A nanobody against an anti-sigma factor antagonist

The nanobody covered a largely helical surface on its target, an anti-sigma factor antagonist from the Terrabacteria group. Helices and nearby loops presented leucine, isoleucine and valine side chains, together with small polar residues and positively charged lysines and arginines. All structures and binding outcomes described here were predicted by computation, and none was measured.

Target sequence: MEITVNPVGEQAAVVQLRGRLDLLVANDVKQRLVKAVNEGFRLLVIDMSEVSFVDSSGLGALIGGLKAARLAGGDLRLAQPGAQALAMLELTTLNRVLRPFPNVTEALQASL

Starting nanobody: QVQLVETGGGLVQPGGSLRLSCTASGFTVSDYLDNWVRQAPGKGLEWLSGIFNDGGTTYYVDSVKGRFTISRDNAKNTLYLQMNSLQPDDTAVYFCARLTIDESRGGQVSLYWGQGTQVTVSS

Folding the sequences together gives this model.
Amino acid sequence: MEITVNPVGEQAAVVQLRGRLDLLVANDVKQRLVKAVNEGFRLLVIDMSEVSFVDSSGLGALIGGLKAARLAGGDLRLAQPGAQALAMLELTTLNRVLRPFPNVTEALQASL
Amino acid sequence: QVQLVETGGGLVQPGGSLRLSCTASGFTVSDYLDNWVRQAPGKGLEWLSGIFNDGGTTYYVDSVKGRFTISRDNAKNTLYLQMNSLQPDDTAVYFCARLTIDESRGGQVSLYWGQGTQVTVSS
């Protein structure tokens, strides 16, 4: 799992994830998302275009980031989840709170 | 053993109101997202509303905004759905569902369902 955080203005960041979002990396991903919020990035857009697999622990990491972002008055959004990731979100109803978008630009521009 | 039990369903006339309750027991995980979902006759599941236990953040599908209100009483371990201005197409079995987030297991999520309660809106 490779994690790259790219600031967009003062209050938003695009977080690029590459590889498998699973139990082995879930805690590291969660901690990096929480750190980004603590650094002042209240809106996080998770670019999932290079995420090959997500398990239930990986979803938990995204929820952890969402909760941190919402506590700071912001949001966490998903961009370009693959078919497997989208199916996991739908099966757990998390697509209703971890909002998936077709690209990073739309995720950044969407209203709350 | 974990359990979710819905109550408060029944027969109501169009324009009427009902409050559904869902009582949770046996859960040891304290971080969760609770949901209301319904299934109309011959149709699939329709997610309606959700609420986190930690901050009261609420979510609604557009078709019920302004008519339905999700809430919870943490002291009673009970989730509520206040349904106002009910119409015949609100007739369905209503389920509560709890998504737990287990921080002791790396944030692993699990989804639990109640057995449902029937709501019938009819003259």

Residues are numbered sequentially along each chain, without an antibody numbering scheme. In the starting model, the binder's F52, L99 and I101 met a nonpolar patch formed by target I63, L66 and L94, while its D31 and E103 formed salt bridges with target K67 and K30, respectively. Each variant was made from the best design so far, the incumbent, and compared with it.

The first variant combined N to D at position 35, T to Y at position 57 and R to G at position 105. It was predicted to bind worse and was dropped. In CDR2, Y57 kept threonine's contact with target R70 and also reached V97. However, binder position 35 lost a faint contact with target T93, and binder V109 left target L59, while position 105 stayed peripheral. No single substitution could be blamed.

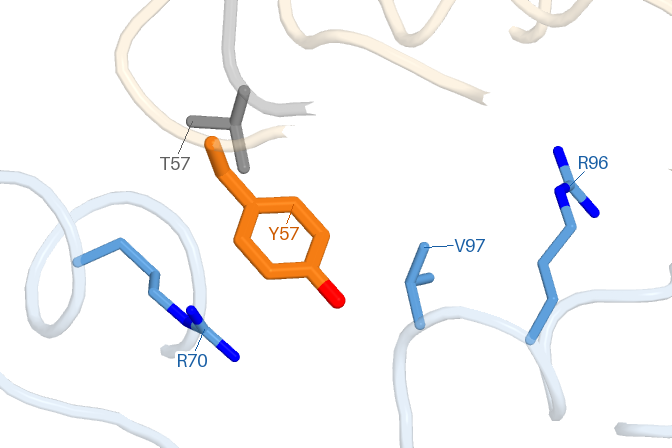
T to Y at position 57, with the old side chain in gray, the new one in orange and target R70, R96 and V97 in blue. Here and below, any dashes link polar atoms that lie close in one sampled model; the discussion ignores those that don't recur across predictions.

With L to M at position 99, in CDR3, predicted binding was weaker. Leucine had rested against target L94, and its branched shape may have suited that spot better than a flexible methionine. The variant could not be placed reliably on the target, so its contacts were unknown.

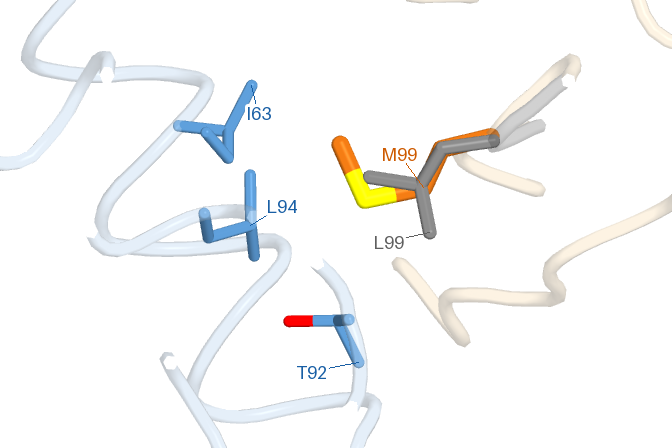
L to M at position 99, with target I63, T92 and L94.

Substituting I to P at position 101, also in CDR3, gave a variant expected to be a far weaker binder. Isoleucine had lain against target I63, and no dependable arrangement emerged with proline. Proline offers less nonpolar reach and restricts the backbone, either of which could have mattered.

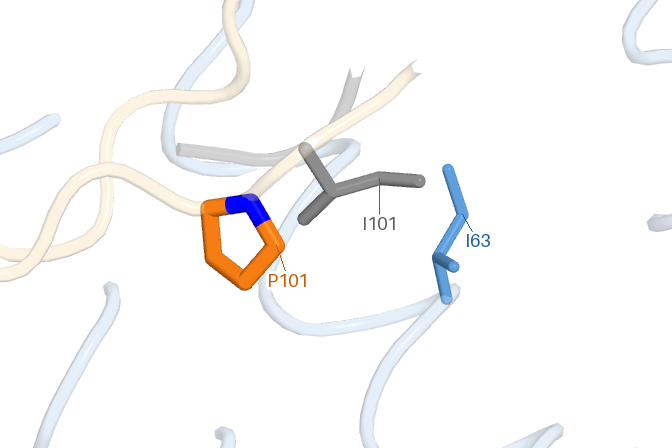
I to P at position 101, with target I63.

Another variant carried T to L at position 57, Q to P at position 108 and V to I at position 109. Predicted binding was about the same, and the starting design remained the incumbent. Binder L57 added target K67 to its R70 contact, P108 settled against target S57, and I109 extended to target T92. The added contacts brought no net benefit.

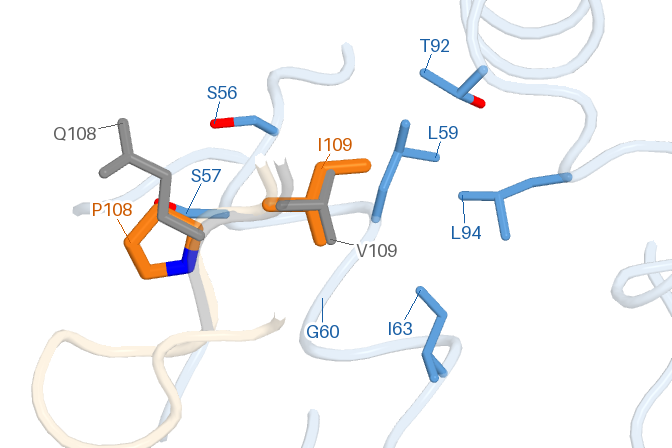
V to I at position 109 and Q to P at position 108, with target residues including S56, S57, L59 and T92.

The variant with G to N at position 107, in CDR3, was predicted to bind better and became the incumbent. Glycine had only grazed target S56, S57 and G60. Asparagine lay against G60 and formed a hydrogen bond with target K30, suggesting that a small amide could fill unused space while meeting a polar partner.

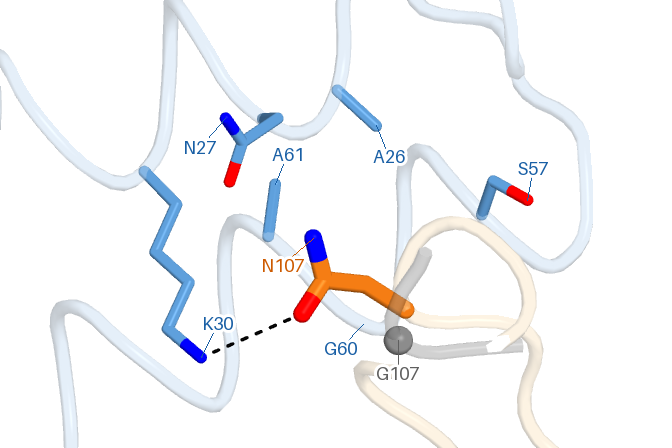
G to N at position 107, with target residues including N27, K30 and G60.

Next came S to D at position 30, T to F at position 58 and Q to S at position 108. Predicted binding was stronger, and all three were carried forward. Binder S108 formed a hydrogen bond with target S56, which glutamine had only brushed, and binder N107 gained one with target N27. The binder's F58 lightly touched target R70, while D30, like the serine before it, made no lasting contact. The new hydrogen bonds may have helped, but the substitutions were not tested separately.

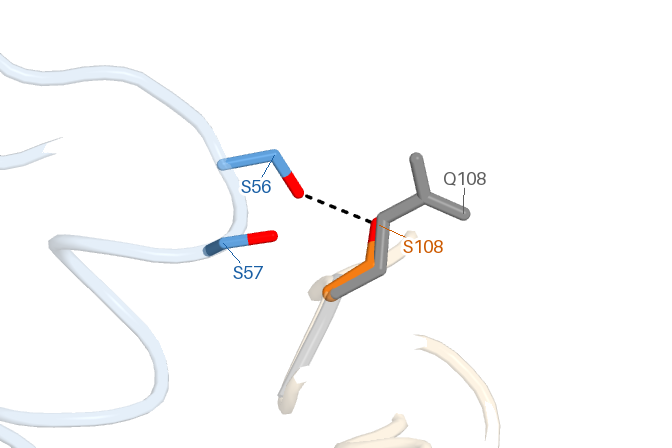
Q to S at position 108, with target S56 and S57.

T to I at position 57 produced a variant expected to be a stronger binder, and it took over as incumbent. Isoleucine retained the contact with target R70 and reached the adjacent L71, while binder F52 gained contact with target V97. The improved nonpolar fit apparently outweighed the loss of hydrogen bonds from binder N53 and S108 to target K67 and S56.

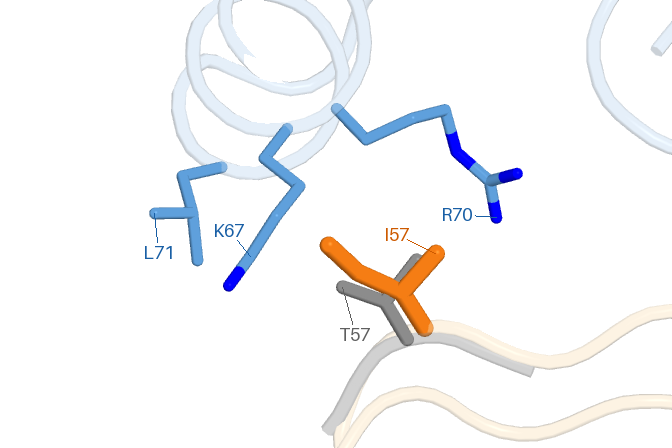
T to I at position 57, with target K67, R70 and L71.

R to D at position 105 left predicted binding essentially unchanged and was not kept. Arginine had skimmed target L23 and S57, and aspartate skimmed only S57; elsewhere, binder I57 picked up target K67. This CDR3 position was probably too peripheral for even a charge reversal to matter.

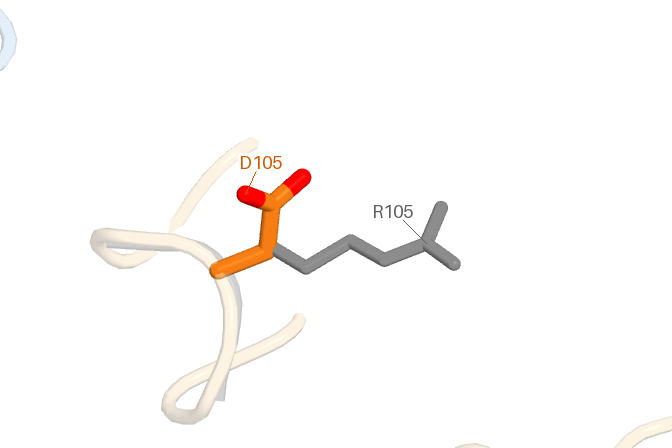
R to D at position 105, with no target residue near enough to be drawn.

With F to L at position 52, in CDR2, the nanobody was predicted to bind far worse. The ring had spanned target I63, L66, K67 and V97, whereas leucine met only L71. Binder L33 also lost target V97, and binder I57 lost target R70 and L71. New contacts elsewhere, including a salt bridge from binder D31 to target K30, did not compensate. The ring seemed to hold the surrounding interface in register.

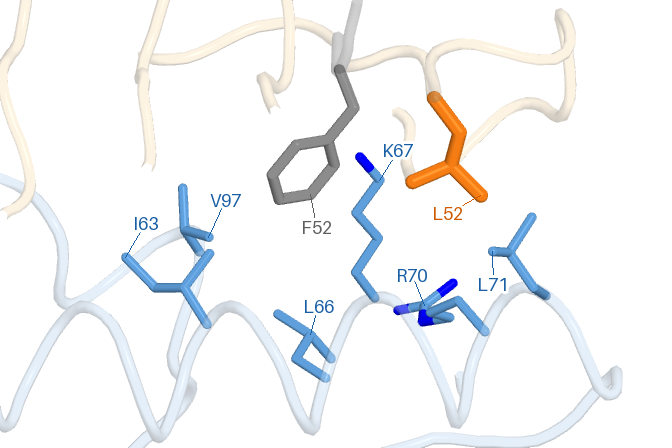
F to L at position 52, with target I63, L66, K67, R70, L71 and V97.

A variant with D to N at position 31, in CDR1, was expected to bind about as well as the incumbent, which stayed in place. The salt bridge with target K67 became a hydrogen bond. A neutral polar partner for this lysine appeared to be sufficient.

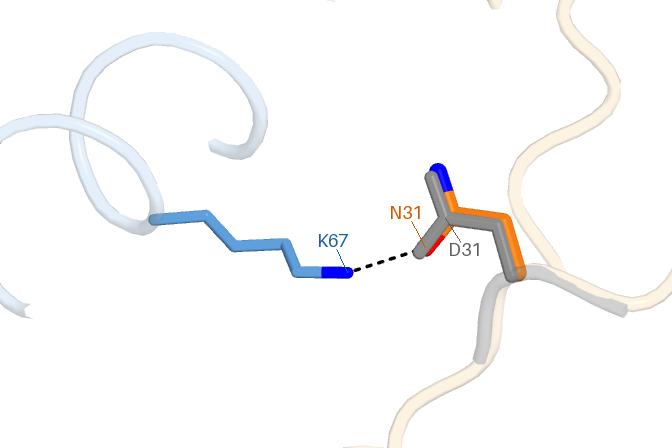
D to N at position 31, with target K67.

After I to V at position 57, predicted binding was far weaker. Although only one carbon smaller, valine kept no stable hold on target R70 or L71. Binder Y59 lost its hydrogen bond and close contact with target R70, and binder F52 lost target V97. The damage probably grew large because it spread to these neighbours.

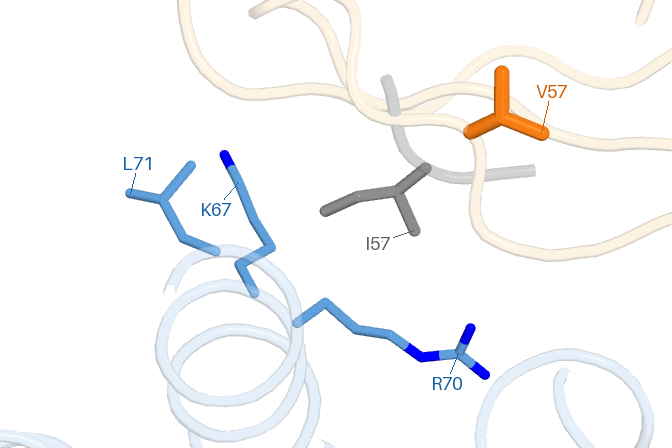
I to V at position 57, with target K67, R70 and L71.

The variant bearing I to H at position 101 was predicted to bind far worse. Histidine gave up target I63 to lie against G60 and form a hydrogen bond with its backbone, and binder F52 parted from target V97. The new polar bond seemed a poor exchange for nonpolar contact.

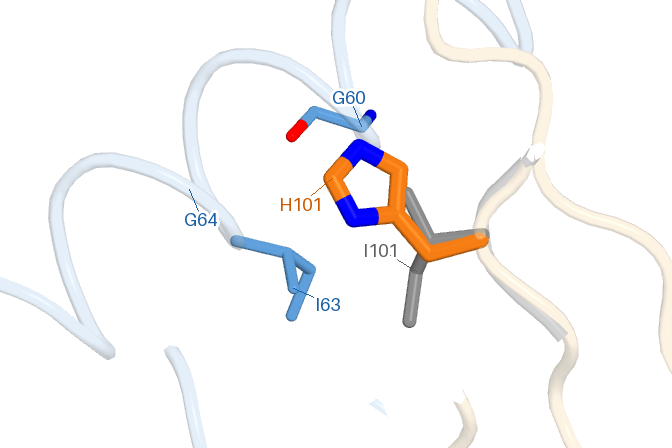
I to H at position 101, with target G60, I63 and G64.

F to Y at position 52 made predicted binding far weaker. Phenylalanine had nestled among target I63, L66, K67 and V97, but the tyrosine variant yielded no trustworthy model of the complex. A hydroxyl may be hard to accommodate in that mostly nonpolar setting, although there were no contacts to confirm this.

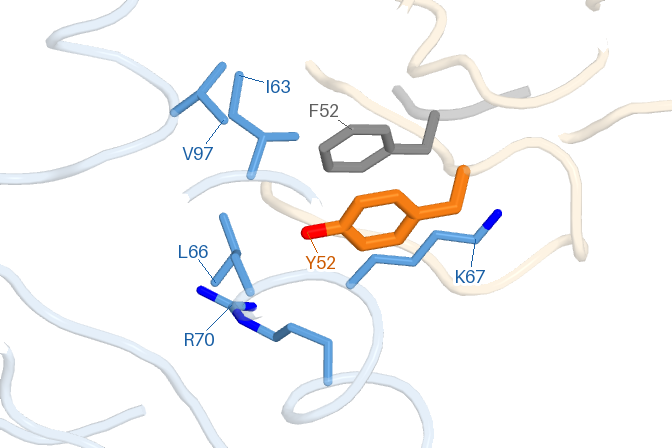
F to Y at position 52, with target I63, L66, K67, R70 and V97.

L to F at position 33, I to L at position 57 and F to T at position 58 were made together, and the result was expected to be a weaker binder. In CDR1, F33 met target V97 as leucine had. Binder L57 kept target R70 but lost L71, and T58 made no lasting contact. Binder Y59 loosened against target R70 and binder L111 left target T92, although framework W47 gained target T93. The cost could not be assigned to one substitution.

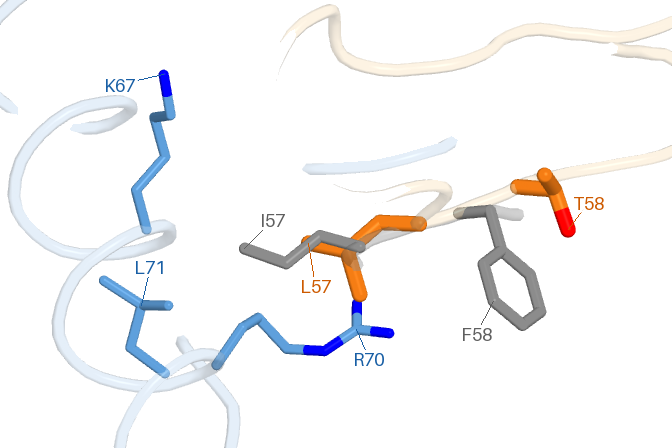
I to L at position 57 and F to T at position 58, with target K67, R70 and L71.

A related variant joined L to F at position 33 and I to L at position 57 with V to I at position 109. It was predicted to bind worse. Binder F33 again kept target V97, and L57 again missed target L71. Binder I109 reached target T92 as binder L111 lost it, and the backbone hydrogen bond from position 109 to target S56 disappeared. The substitutions shared with the previous variant were plausible causes, but neither was isolated.

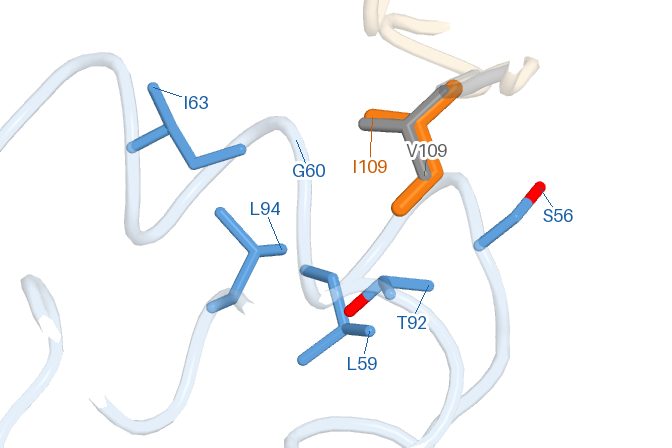
V to I at position 109, with target residues including S56, L59 and T92.

Combining F to Y at position 52, G to R at position 106 and V to I at position 109 gave far weaker predicted binding. Binder Y52 retained only target K67, and binder I57 and Y59 lost interactions with target R70 as binder F58 moved against it. In CDR3, R106 gained a hydrogen bond to the backbone of target L23, while I109 lost the backbone bond to target S56. The earlier result for tyrosine alone made it the likeliest cause.

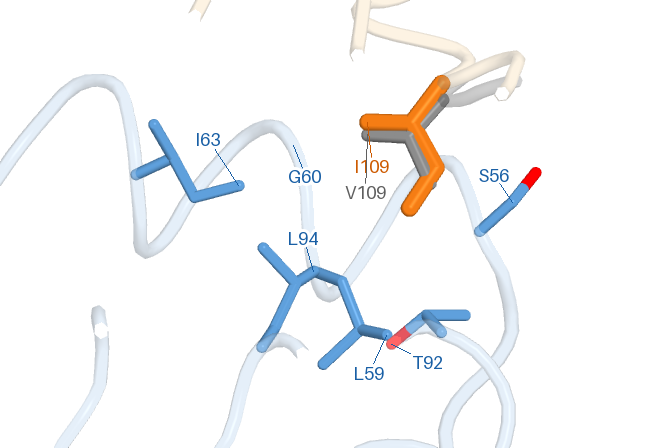
V to I at position 109, with target S56, L59, G60, I63, T92 and L94.

With L to H at position 33, the nanobody was expected to be a weaker binder. Leucine had sat firmly against target V97, which histidine only grazed, and a new contact between binder I57 and target K67 did not make up the difference. The polar ring was probably a poorer match for valine.

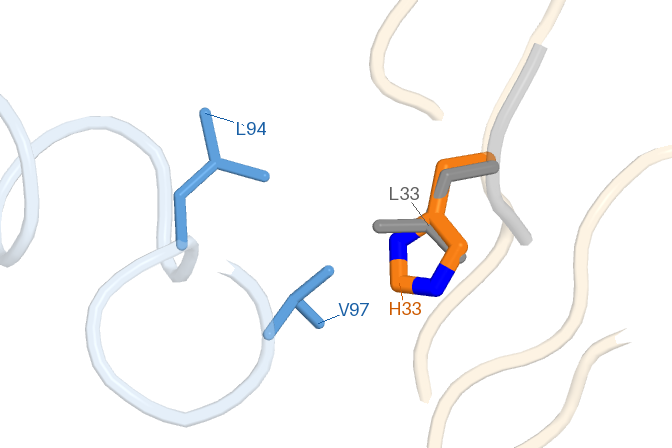
L to H at position 33, with target L94 and V97.

The best design overall carried S to D at position 30, T to I at position 57, T to F at position 58, G to N at position 107 and Q to S at position 108. It was predicted to bind far better than the starting nanobody, and its interface was modelled with confidence.

Final nanobody: QVQLVETGGGLVQPGGSLRLSCTASGFTVDDYLDNWVRQAPGKGLEWLSGIFNDGGIFYYVDSVKGRFTISRDNAKNTLYLQMNSLQPDDTAVYFCARLTIDESRGNSVSLYWGQGTQVTVSS

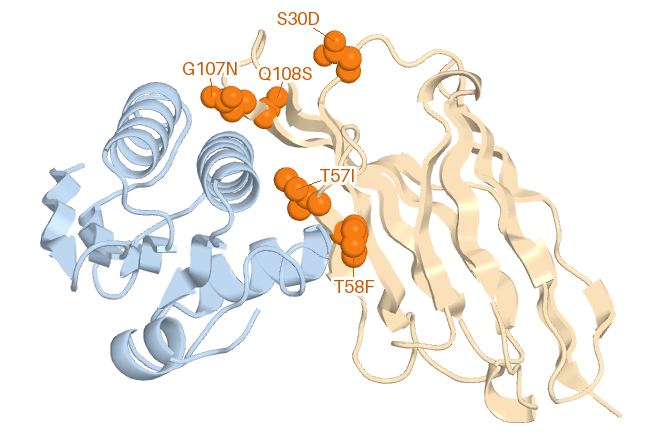
The final complex, with the target in pale blue, the binder in pale orange and the side chains that differ from the start as orange spheres.

Against this target, the predictions favored a closely fitted nonpolar core: binder F52 among target I63, L66, K67 and V97, binder I101 against target I63, and binder I57 reaching target R70 and L71. Leucines at binder positions 33 and 99 supported it by covering target V97 and L94. Around the core, they favored a small amide at position 107 for target N27 and K30, and accepted either aspartate or asparagine at position 31 for target K67. Position 105 tolerated either charge.

The substitutions to avoid, by the same predictions, were leucine or tyrosine at position 52, valine at 57, methionine at 99, proline at 101 and histidine at 33 or 101. Even conservative changes in the core weakened predicted binding, and extra contacts elsewhere did not repay a disturbed fit there.